The target was a glutaredoxin-like protein from leotiomyceta.

Target sequence: MLQHSLRLTLFTHDTCSLCMDAKAVMSKVWDRRHFEYTEVNIKAPDQTKWKHLYEFDIPVVHVDRTATLASTQGQTTAAAAKLKHRFNEAELEKAMDEVEKA

Starting antibody Fv, numbered sequentially along each chain: VH: EVQLQQSGAELVRPGASVKLSCTASGFTFDEYYMHWVKQRPEQGLEWIGRINPNSGNTRYAPKFQDKATITADTSSNTAYLQLSSLTSEDTAVYYCTRPRPVLQNVLDYWGQGTTLTVSS VL: DIQMTQTTSSLSASLGDRVTISCRASQDISSYLNWYQQKPDGTVKLLIYYSKNLASGVPSRFSGSGSGTDYSLTISNLEQEDIATYFCQQGRSLPWTFGGGTKVEIK

The predicted pose of the binder on its target:
């Protein structure tokens, strides 16, 4: 029934200290405006595409409209709007606003 | 608006089994793990395990592996904790708890607790 | 399993005091440290997550600090409603484990 207009996908792995900071930022933003949240562990055996693309850039957050994901069978792509490495709440909300506007 | 409503207090005999329930409202139940925590005055808080309500996948702390069974019913937004072969060591308050939405290792909302007394 | 130790099981302080509660992990938990408040009636609330982040609705007199293995929770201006038991919990690796708790009383 409830559907969020945005999905945020965090690309991460177990030993990523910056990912903890990113999660805290995302959790604080979620308190103010909800989004669908999912994670991709880039070190998982079936995620070699994302590992190759992002292993030196994590954390990486994709911001997708959920309506757009339907046209890609529910899967985010490398073309998604994204933030990398370090970001704060304002930067994340700005990216979310820009994606919702599009 | 997030609420975890737990079933009422239980008094049971040693050797029996019991099934405790935790009914969720105010959030999309299948988006979150549901956890169970045991509390005894002298042993403090002990994490029992968790379930992904969507897949049914569970994880248990080793000491509860053969004691507890966690299940979930997404049609009723209810998680369950079944405890088997009850002994006096199982006398405790049991909490269900839902993690922080982004931070699945942070126990954000807690039910009111269910007191289980195992007495002969 | 990672053991969490709160060496002070109980403390008494006056209203308005600054109270600091300590928690130590048996190994580095990389700031995956959460704090919970349990009121006398059994009600449990999240206070602090990931060492320093205040949960929604928690008064600003609560703060957390620390890294590695050593963490603390500070109440800057103790109030009557802060009478409770405070637990730390590590979220670094399963099974999640809790400290033994520190009960705060008004003297």
């Amino acid at each position: 029934m409830l559907q969020h207009s945005l999905r945020l996908t965090l690309f991460t792995h177990d030993t990523c200290s910056l990912c903890m900071d990113a999660k805290a930022v995302m959790s604080k933003v979620w308190d103010r405006r909800h989004f669908e949240y999912t994670e991709v562990n880039i070190k998982a055996p079936d995620q070699t595409k994302w590992k190759h693309l992002y292993e030196f850039d994590i954390p990486v957050v994709h911001v997708d409209r959920t309506a757009t994901l339907a046209s890609t069978q529910g899967q985010t792509t490398a073309a998604a709007a994204k933030l990398k490495h370090r970001f704060n709440e304002a930067e994340l909300e700005k990216a979310m606003d820009e994606v919702e506007k599009a | 608006e997030v609420q975890l409503q737990q079933s009422g207090a239980e008094l049971v005999r040693p050797g029996a089994s019991v099934k405790l329930s935790c009914t969720a409202s105010g959030f999309t139940f299948d988006e979150y793990y549901m956890h169970w925590v045991k509390q005894r005055p002298e042993q403090g808080l002990e994490w029992i395990g968790r379930i992904n309500p969507n897949s049914g996948n569970t994880r248990y702390a080793p000491k509860f592996q053969d004691k507890a069974t966690i299940t979930a019913d997404t049609s009723s937004n209810t998680a369950y904790l079944q405890l088997s072969s009850l002994t006096s060591e199982d006398t405790a308050v049991y909490y269900c708890t839902r993690p922080r939405p982004v931070l699945q290792n942070v126990l954000d909302y807690w039910g009111q607790g269910t007191t289980l007394t195992v007495s002969s | 399993d990672i053991q969490m130790t709160q060496t002070t099981s109980s403390l008494s302080a006056s209203l308005g005091d600054r109270v600091t509660i300590s928690c130590r992990a048996s190994q580095d938990i990389s700031s995956y440290l959460n704090w919970y408040q349990q009121k006398p009636d059994g009600t449990v609330k999240l206070l602090i997550y990931y060492s320093k982040n205040l949960a929604s609705g928690v008064p600003s007199r609560f703060s957390g600090s620390g890294s590695g293995t050593d963490y603390s929770l500070t109440i800057s201006n103790l109030e009557q409603e802060d009478i409770a038991t405070y637990f730390c919990q590590q979220g670094r690796s399963l099974p999640w484990t809790f400290g033994g708790g520190t009960k705060v009383e008004i003297k």

All structures and binding effects described here came from computational prediction, and none was measured.

The first variant changed VH arginine 100 to tyrosine and VL lysine 52 to leucine, and was predicted to impair binding relative to the starting design, which remained the baseline. In CDR-H3, VH Arg100 had hydrogen-bonded to the side chain and backbone of target Ser27 and formed a salt bridge with target Asp31. In CDR-L2, VL Lys52 had only grazed target Asp21. The variant could not be placed reliably on the target, so its contacts were unknown. Both mutations removed a positive charge near a target carboxylate, a plausible cost.

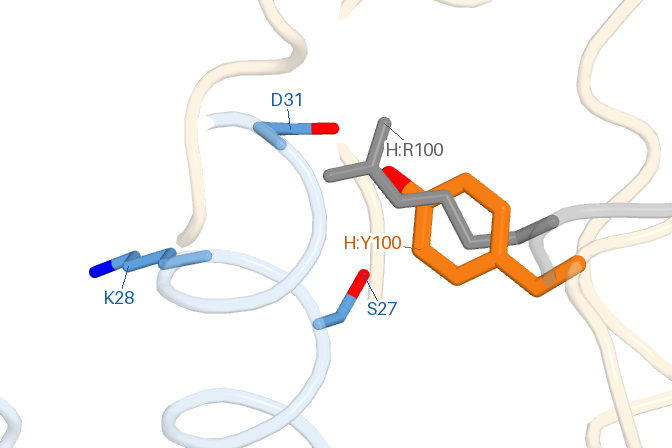
VH arginine 100 to tyrosine, overlaid on the baseline pose near target Ser27, Lys28 and Asp31, with the old side chain gray, the new one orange and target residues blue. In every panel, a dashed line is a polar contact in that particular model; the discussion ignores those that don't recur across predictions.

Mutating VL tyrosine 32 to methionine, tyrosine 49 to arginine and lysine 52 to isoleucine was also predicted to impair binding. VL Tyr32, in CDR-L1, had rested against target Met20, and the framework residue VL Tyr49 against target Ala24. No dependable model of the new complex emerged. Aromatic rings offer broad, rigid surfaces to such nonpolar partners, and flexible chains may have been poor substitutes, although the loss of VL Lys52 could also have contributed.

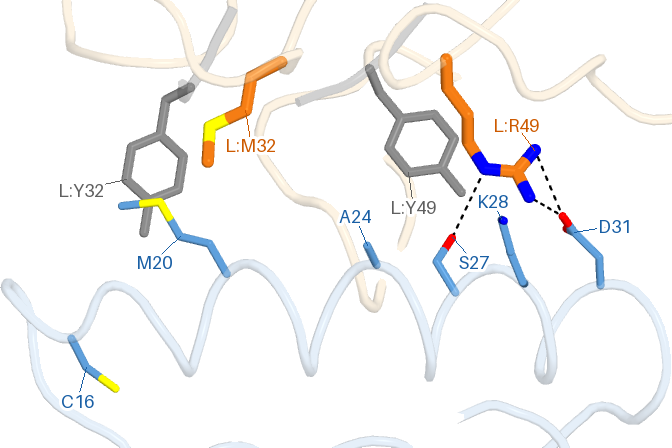
VL tyrosine 49 to arginine and tyrosine 32 to methionine, with target Cys16, Met20, Ala24, Ser27, Lys28 and Asp31.

The next variant combined VH glutamate 31 to leucine, VH arginine 100 to lysine and VL tyrosine 49 to arginine. Predicted binding was impaired, and the binding mode was uncertain. VH Glu31, in CDR-H1, had made only marginal contact with target His4. Lysine preserved the charge at VH 100 but lacked the branched guanidinium group that lets arginine bridge several acceptors. That difference could not be separated from the other mutations, including the loss of the ring over target Ala24.

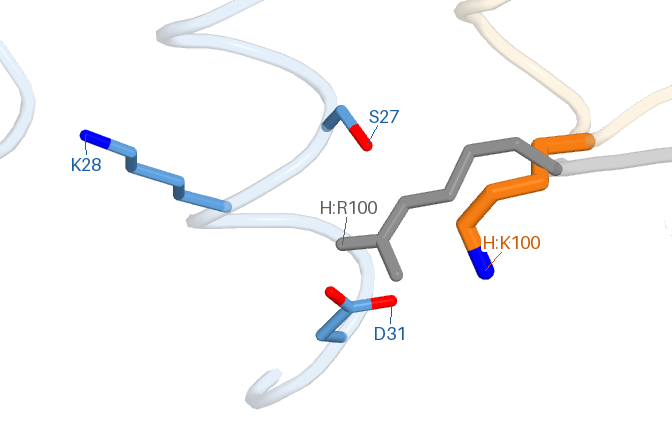
VH arginine 100 to lysine, with target Ser27, Lys28 and Asp31.

Together, VH arginine 100 to histidine, VH leucine 103 to aspartate and VL arginine 92 to tyrosine were predicted to impair binding. VH Leu103, in CDR-H3, had lain against target Lys23 and Ser27, whereas VL Arg92, in CDR-L3, had no persistent partner. With no trustworthy pose, any explanation was tentative. Aspartate may have been costly to bury where leucine had packed, even beside a lysine, and the arginine's polar network was altered at the same time.

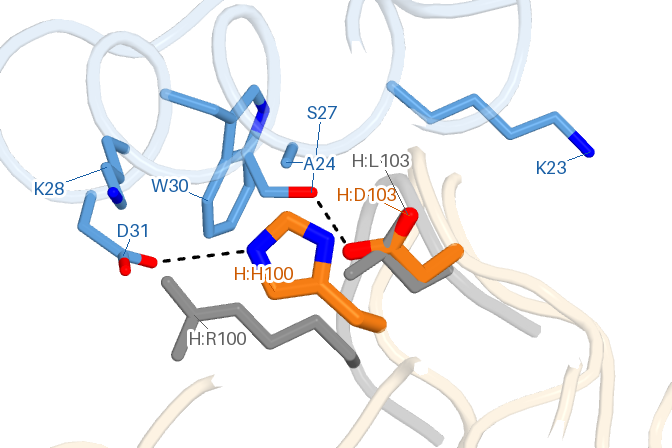
VH arginine 100 to histidine and leucine 103 to aspartate, with target Lys23, Ala24, Ser27, Lys28, Trp30 and Asp31.

A variant carrying VH arginine 100 to histidine, VH valine 102 to histidine and VL tyrosine 49 to tryptophan likewise impaired predicted binding. VH Val102, in CDR-H3, had nestled among target Lys23, Met26, Ser27, Phe35 and Tyr37, a largely nonpolar site where a helix met neighboring loop and strand residues. A larger, polar imidazole may have fitted poorly there, and tryptophan added bulk near target Ala24. The modelled complex was too uncertain to test either idea.

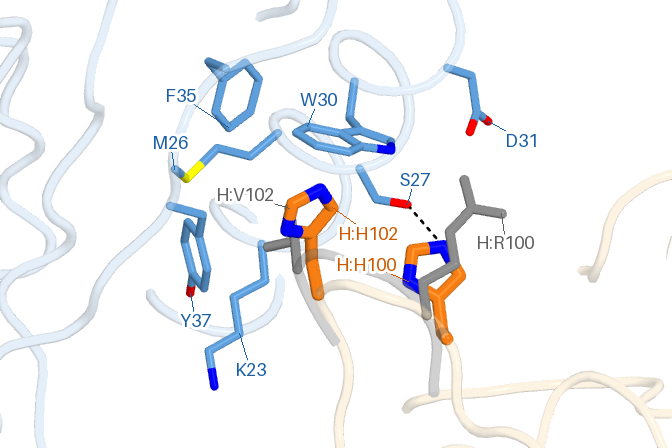
VH valine 102 to histidine and arginine 100 to histidine, with target Lys23, Met26, Ser27, Trp30, Asp31, Phe35 and Tyr37.

Changing VH arginine 100 to glutamine, VH leucine 103 to valine and VL tyrosine 50 to histidine was predicted to impair binding, leaving the starting design as the baseline. Again, no well-defined pose was found. Glutamine could not form a salt bridge with target Asp31, valine had less reach toward target Lys23 and Ser27, and histidine offered less nonpolar surface than VL Tyr50, in CDR-L2, had presented to target Met20. Any of these losses might have mattered.

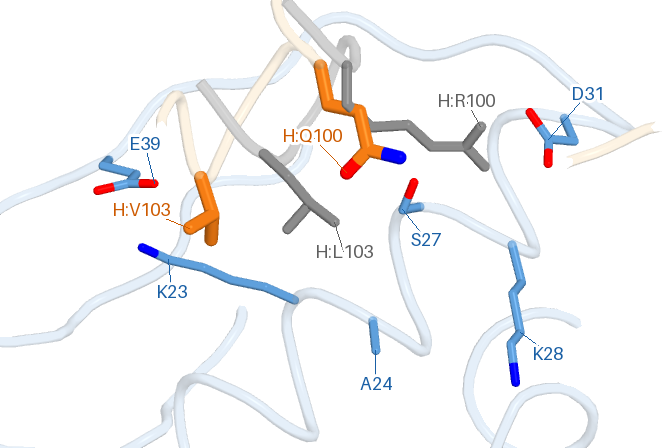
VH leucine 103 to valine and arginine 100 to glutamine, overlaid on the baseline pose near target Lys23, Ala24, Ser27, Lys28, Asp31 and Glu39.

The single mutation of VH phenylalanine 29 to serine was predicted to improve binding greatly, and this variant became the baseline. Neither side chain at this CDR-H1 position made steady contact with the target. Elsewhere, however, VH Thr28 gained a hydrogen bond to target His4, VH Arg100 came to lie against target Trp30, and VH Pro101 reached target Tyr37, while VL Asn53 lost its packing against target Lys28. A phenylalanine at this position usually points into the antibody and anchors the loop. Removing it may have let CDR-H1 and its neighbors settle differently, which would make the benefit indirect.

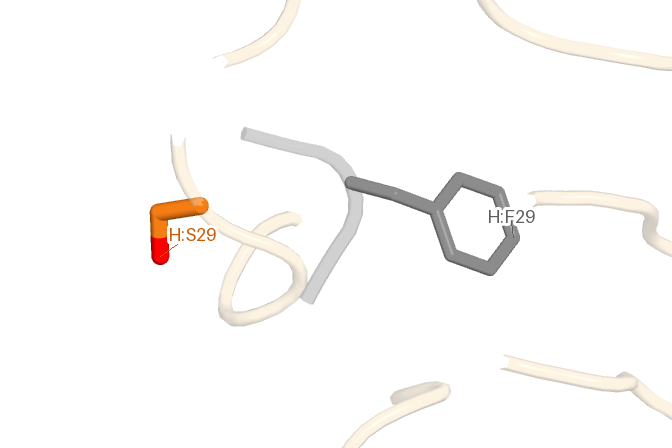
VH phenylalanine 29 to serine, with the old binder overlaid on the new pose and no target residue close enough to be drawn.

On that background, VH arginine 100 to histidine was combined with VL isoleucine 29 to valine and leucine 94 to threonine. Predicted binding improved, and all three mutations entered the baseline. VH His100 kept the hydrogen bond to the target Ser27 backbone and the contact with Trp30. It exchanged the bond to the Ser27 side chain for packing, and the salt bridge with target Asp31 for a hydrogen bond. Neither VL position engaged the target before or after. VH Asp30 gained contact with target Met1 and VH Val102 with target Trp30, while VH Pro101 left target Tyr37.

The imidazole appeared to suit a site that offered both polar partners and an aromatic surface, although its contribution was not isolated. Its earlier appearances in impaired variants may have reflected the accompanying mutations or the absence of VH Ser29.

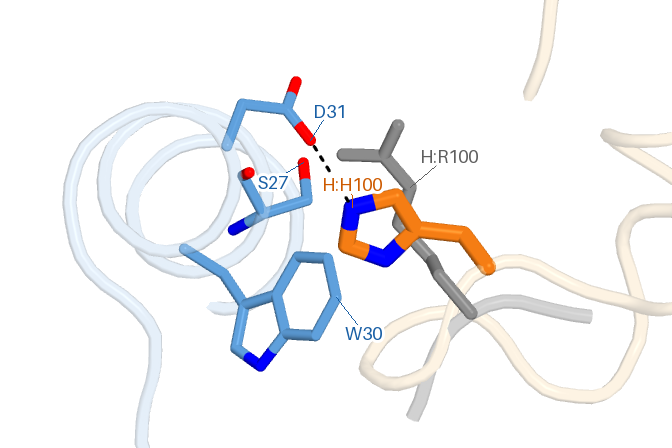
VH arginine 100 to histidine, with target Ser27, Trp30 and Asp31.

Mutating VH valine 102 to alanine, VL serine 30 to glycine and VL arginine 92 to leucine was predicted to impair binding severely. VL Ser30 had merely brushed target Met20, and VL Arg92 target Asp14 and Thr15. VH Val102, by contrast, had been surrounded by target Lys23, Met26, Ser27, Trp30, Phe35 and Tyr37. The variant had no reliable pose, but the likeliest cause was that alanine left this central site underfilled.

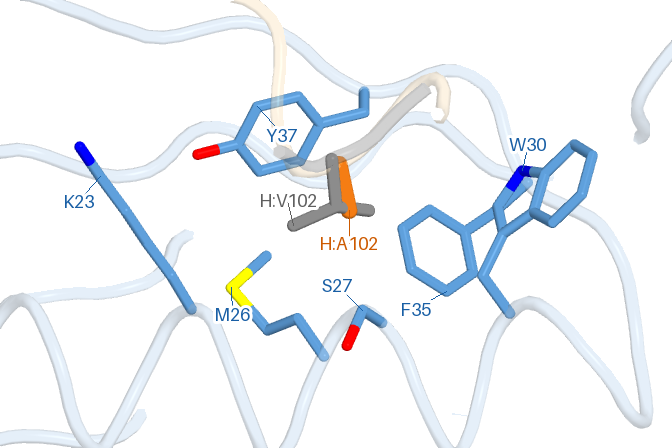
VH valine 102 to alanine, with target Lys23, Met26, Ser27, Trp30, Phe35 and Tyr37.

Predicted binding was impaired by a variant with VL serine 30 to methionine, serine 31 to tryptophan and tyrosine 49 to glutamate. In CDR-L1, VL Met30 reached target Thr15, and VL Trp31 lay against target Ser17 instead of Met20, which the serine had contacted. VL Glu49 scarcely reached target Ser27, whereas the tyrosine had hydrogen-bonded to it and covered Ala24. New hydrogen bonds from VH His100 to target Ser27 and from VL Ser56 to target Asp31 apparently did not compensate for the lost packing along the helix.

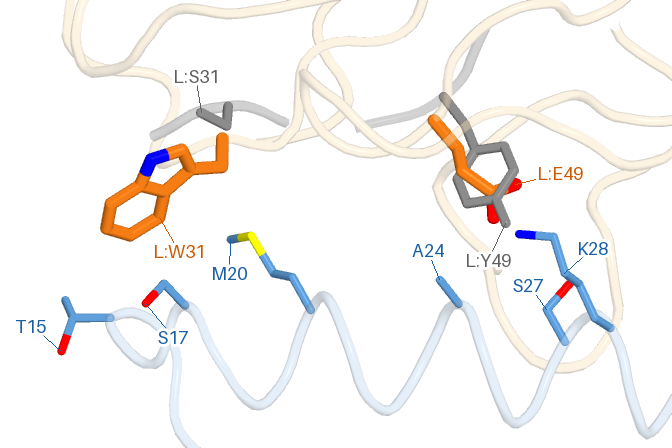
VL tyrosine 49 to glutamate and serine 31 to tryptophan, with target Thr15, Ser17, Met20, Ala24, Ser27 and Lys28.

The pair VH glutamate 31 to phenylalanine and VH aspartate 108 to histidine was predicted to improve binding, and both were carried into the baseline. VH Glu31 had sat close to the like-charged target Glu36, whereas VH Phe31 packed against target Trp30. Its neighbor VH Asp30 left target Met1, hydrogen-bonded to His4 and packed against both His4 and Trp30. VH His100 lost its bond to the target Ser27 backbone, and VH Val102 its contact with target Phe35. Replacing charge repulsion with an aromatic contact was a plausible source of the gain. VH 108, in CDR-H3, had no steady target contact in either form, but an indirect contribution could not be excluded.

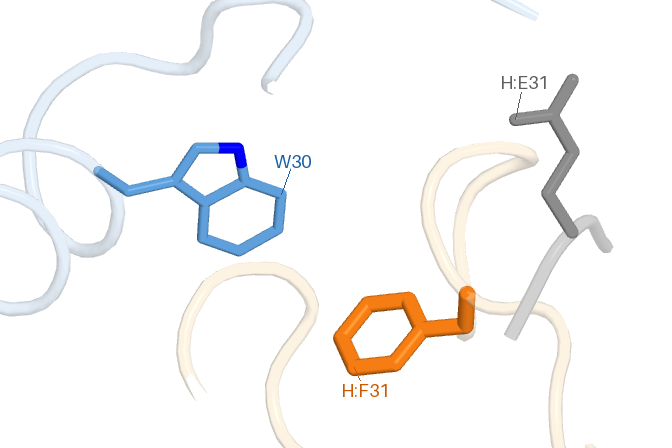
VH glutamate 31 to phenylalanine near target Trp30, with the old binder overlaid on the new pose.

On its own, VH leucine 103 to phenylalanine was predicted to impair binding greatly. The ring retained target Lys23 and Ser27 and added Ala24. Hydrogen bonds also appeared from VH His100 to target Ser27 and from the VH Val102 backbone to target Lys23. Yet both VH Asp30 and VH Val102 lost contact with target Trp30. The larger side chain may have shifted the antibody on the helix, gaining local contacts at the expense of more valuable ones.

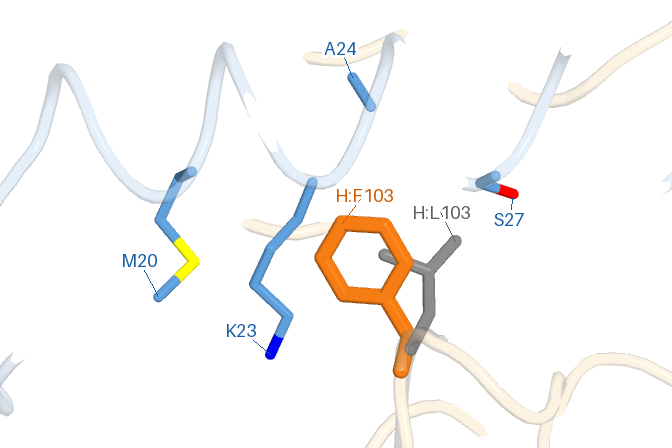
VH leucine 103 to phenylalanine, with target Met20, Lys23, Ala24 and Ser27.

Changing VL serine 30 to tyrosine left predicted binding essentially unchanged, and the mutation was not retained. The serine had lightly touched target Thr15 and Met20, while the tyrosine packed against Thr15. This loop contact at the rim of the interface seemed to be worth little.

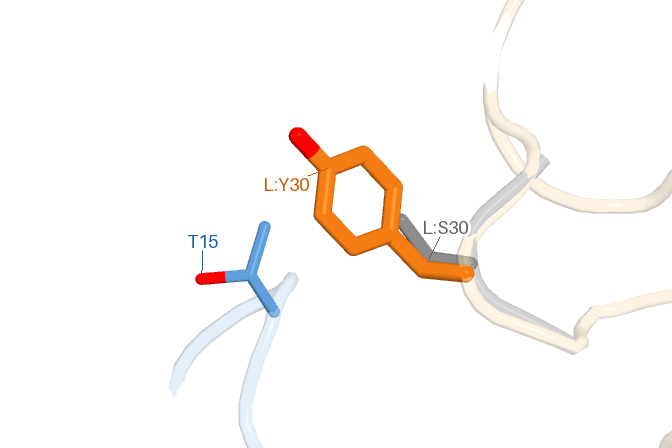
VL serine 30 to tyrosine, with target Thr15.

A large impairment of predicted binding followed from VH leucine 103 to tyrosine with VL arginine 92 to tyrosine. VH Tyr103 kept the packing against target Lys23 and Ser27 and added hydrogen bonds to the backbone of Lys23 and Ala24. VL Tyr92 lost the arginine's faint contacts with target Asp14 and Thr15, and VL Tyr32 came away from target Met20. As with phenylalanine at VH 103, VH Asp30 and VH Val102 both disengaged from target Trp30. The repeated pattern suggested that an aromatic ring was too bulky here, whatever bonds it made.

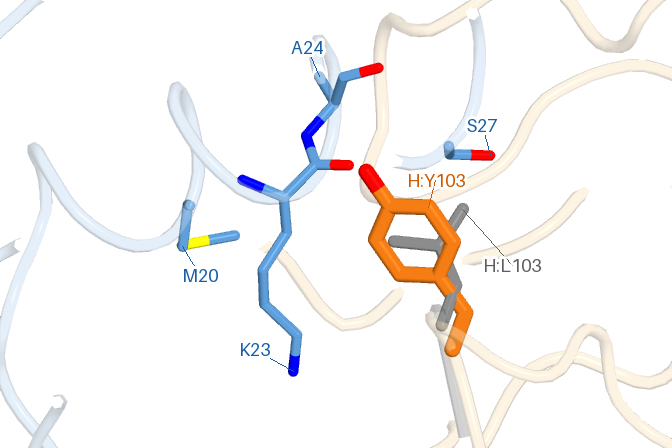
VH leucine 103 to tyrosine, with target Met20, Lys23, Ala24 and Ser27.

Mutating VL tyrosine 32 to asparagine, tyrosine 49 to histidine and tyrosine 50 to tryptophan was predicted to impair binding. VL Asn32 lost both the tyrosine's packing against target Met20 and its hydrogen bond to the target Asp14 backbone. VL His49 still covered target Ala24 but no longer bonded to Ser27, and VL Trp50 kept target Met20 but lost Lys23. Every position gave up an interaction, so the cost may have been shared.

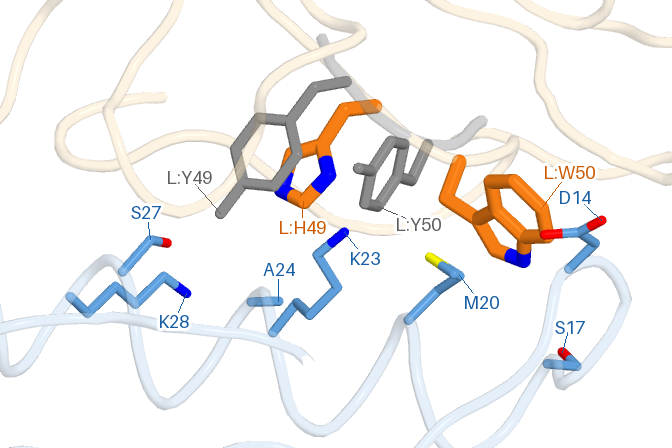
VL tyrosine 50 to tryptophan and tyrosine 49 to histidine, with target Asp14, Ser17, Met20, Lys23, Ala24, Ser27 and Lys28.

With VL serine 30 to glutamate and tyrosine 49 to phenylalanine, predicted binding stayed about the same, and the baseline was kept. VL Glu30 packed against target Thr15, as methionine and tyrosine had. VL Phe49 preserved the contact with target Ala24 but lacked the hydroxyl that had bonded to Ser27. Unless the two mutations offset each other, the ring at VL 49 mattered more than its hydrogen bond.

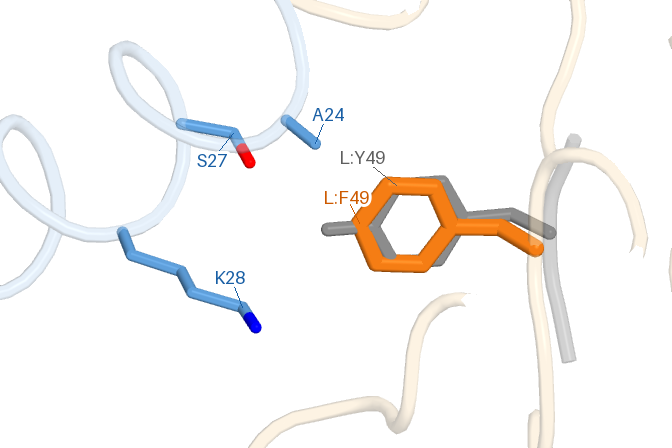
VL tyrosine 49 to phenylalanine, with target Ala24, Ser27 and Lys28.

The lone mutation of VL tyrosine 50 to isoleucine was predicted to impair binding and was discarded. Isoleucine maintained contact with target Met20 but, like tryptophan, lost Lys23. Hydrophobicity alone thus appeared insufficient, and the shape of tyrosine probably allowed it to span both residues.

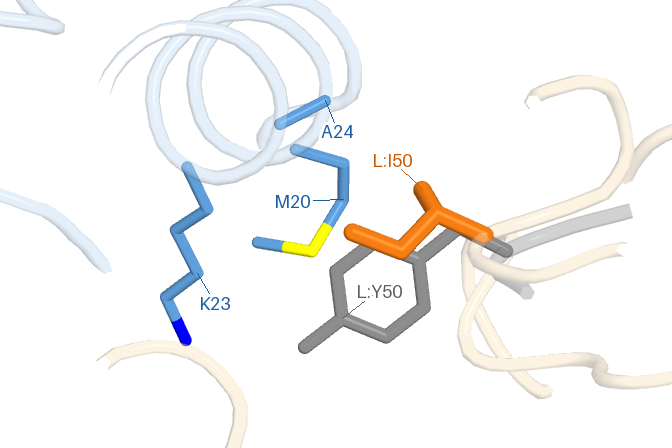
VL tyrosine 50 to isoleucine, with target Met20, Lys23 and Ala24.

The best design overall carried VH Ser29, Phe31, His100 and His108 together with VL Val29 and Thr94. Its interface was modelled with confidence, and it was predicted to bind far better than the starting design.

Final design: VH: EVQLQQSGAELVRPGASVKLSCTASGFTSDFYYMHWVKQRPEQGLEWIGRINPNSGNTRYAPKFQDKATITADTSSNTAYLQLSSLTSEDTAVYYCTRPHPVLQNVLHYWGQGTTLTVSS VL: DIQMTQTTSSLSASLGDRVTISCRASQDVSSYLNWYQQKPDGTVKLLIYYSKNLASGVPSRFSGSGSGTDYSLTISNLEQEDIATYFCQQGRSTPWTFGGGTKVEIK

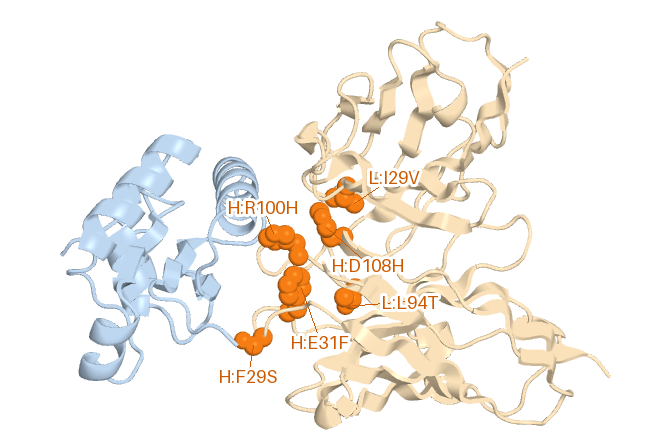
The final complex, with the target pale blue, the binder pale orange and the side chains that differ from the start as orange spheres.

The predictions favored a binder that covered the target helix from Met20 to Asp31 and enclosed Trp30. At the center, they favored a compact branched valine at VH 102 among target Lys23, Met26, Ser27, Trp30 and Tyr37, with leucine at VH 103 against Lys23 and Ser27. Around target Trp30, the preferred arrangement comprised VH Pro101, an aromatic at VH 31, a histidine at VH 100 that also bonded to target Asp31, and VH Asp30 bonded to target His4. A small serine at VH 29 gave the clearest predicted gain without itself contacting the target.

On VL, the predictions favored tyrosines at 32 and 50 and a small serine at 31 around target Met20, tyrosine or phenylalanine at 49 over target Ala24, and Lys52, which formed a salt bridge with target Asp21 in the final model. VL 30 tolerated varied side chains with little to gain. The clearest things to avoid were aromatic bulk at VH 103 and isoleucine in place of VL Tyr50. Evidence from combined mutations also argued against a smaller or polar residue at VH 102, a charge at VL 49 and an acidic VH 31 near target Glu36. Added contacts did not improve predicted binding when they came at the expense of packing around target Trp30 or Met20.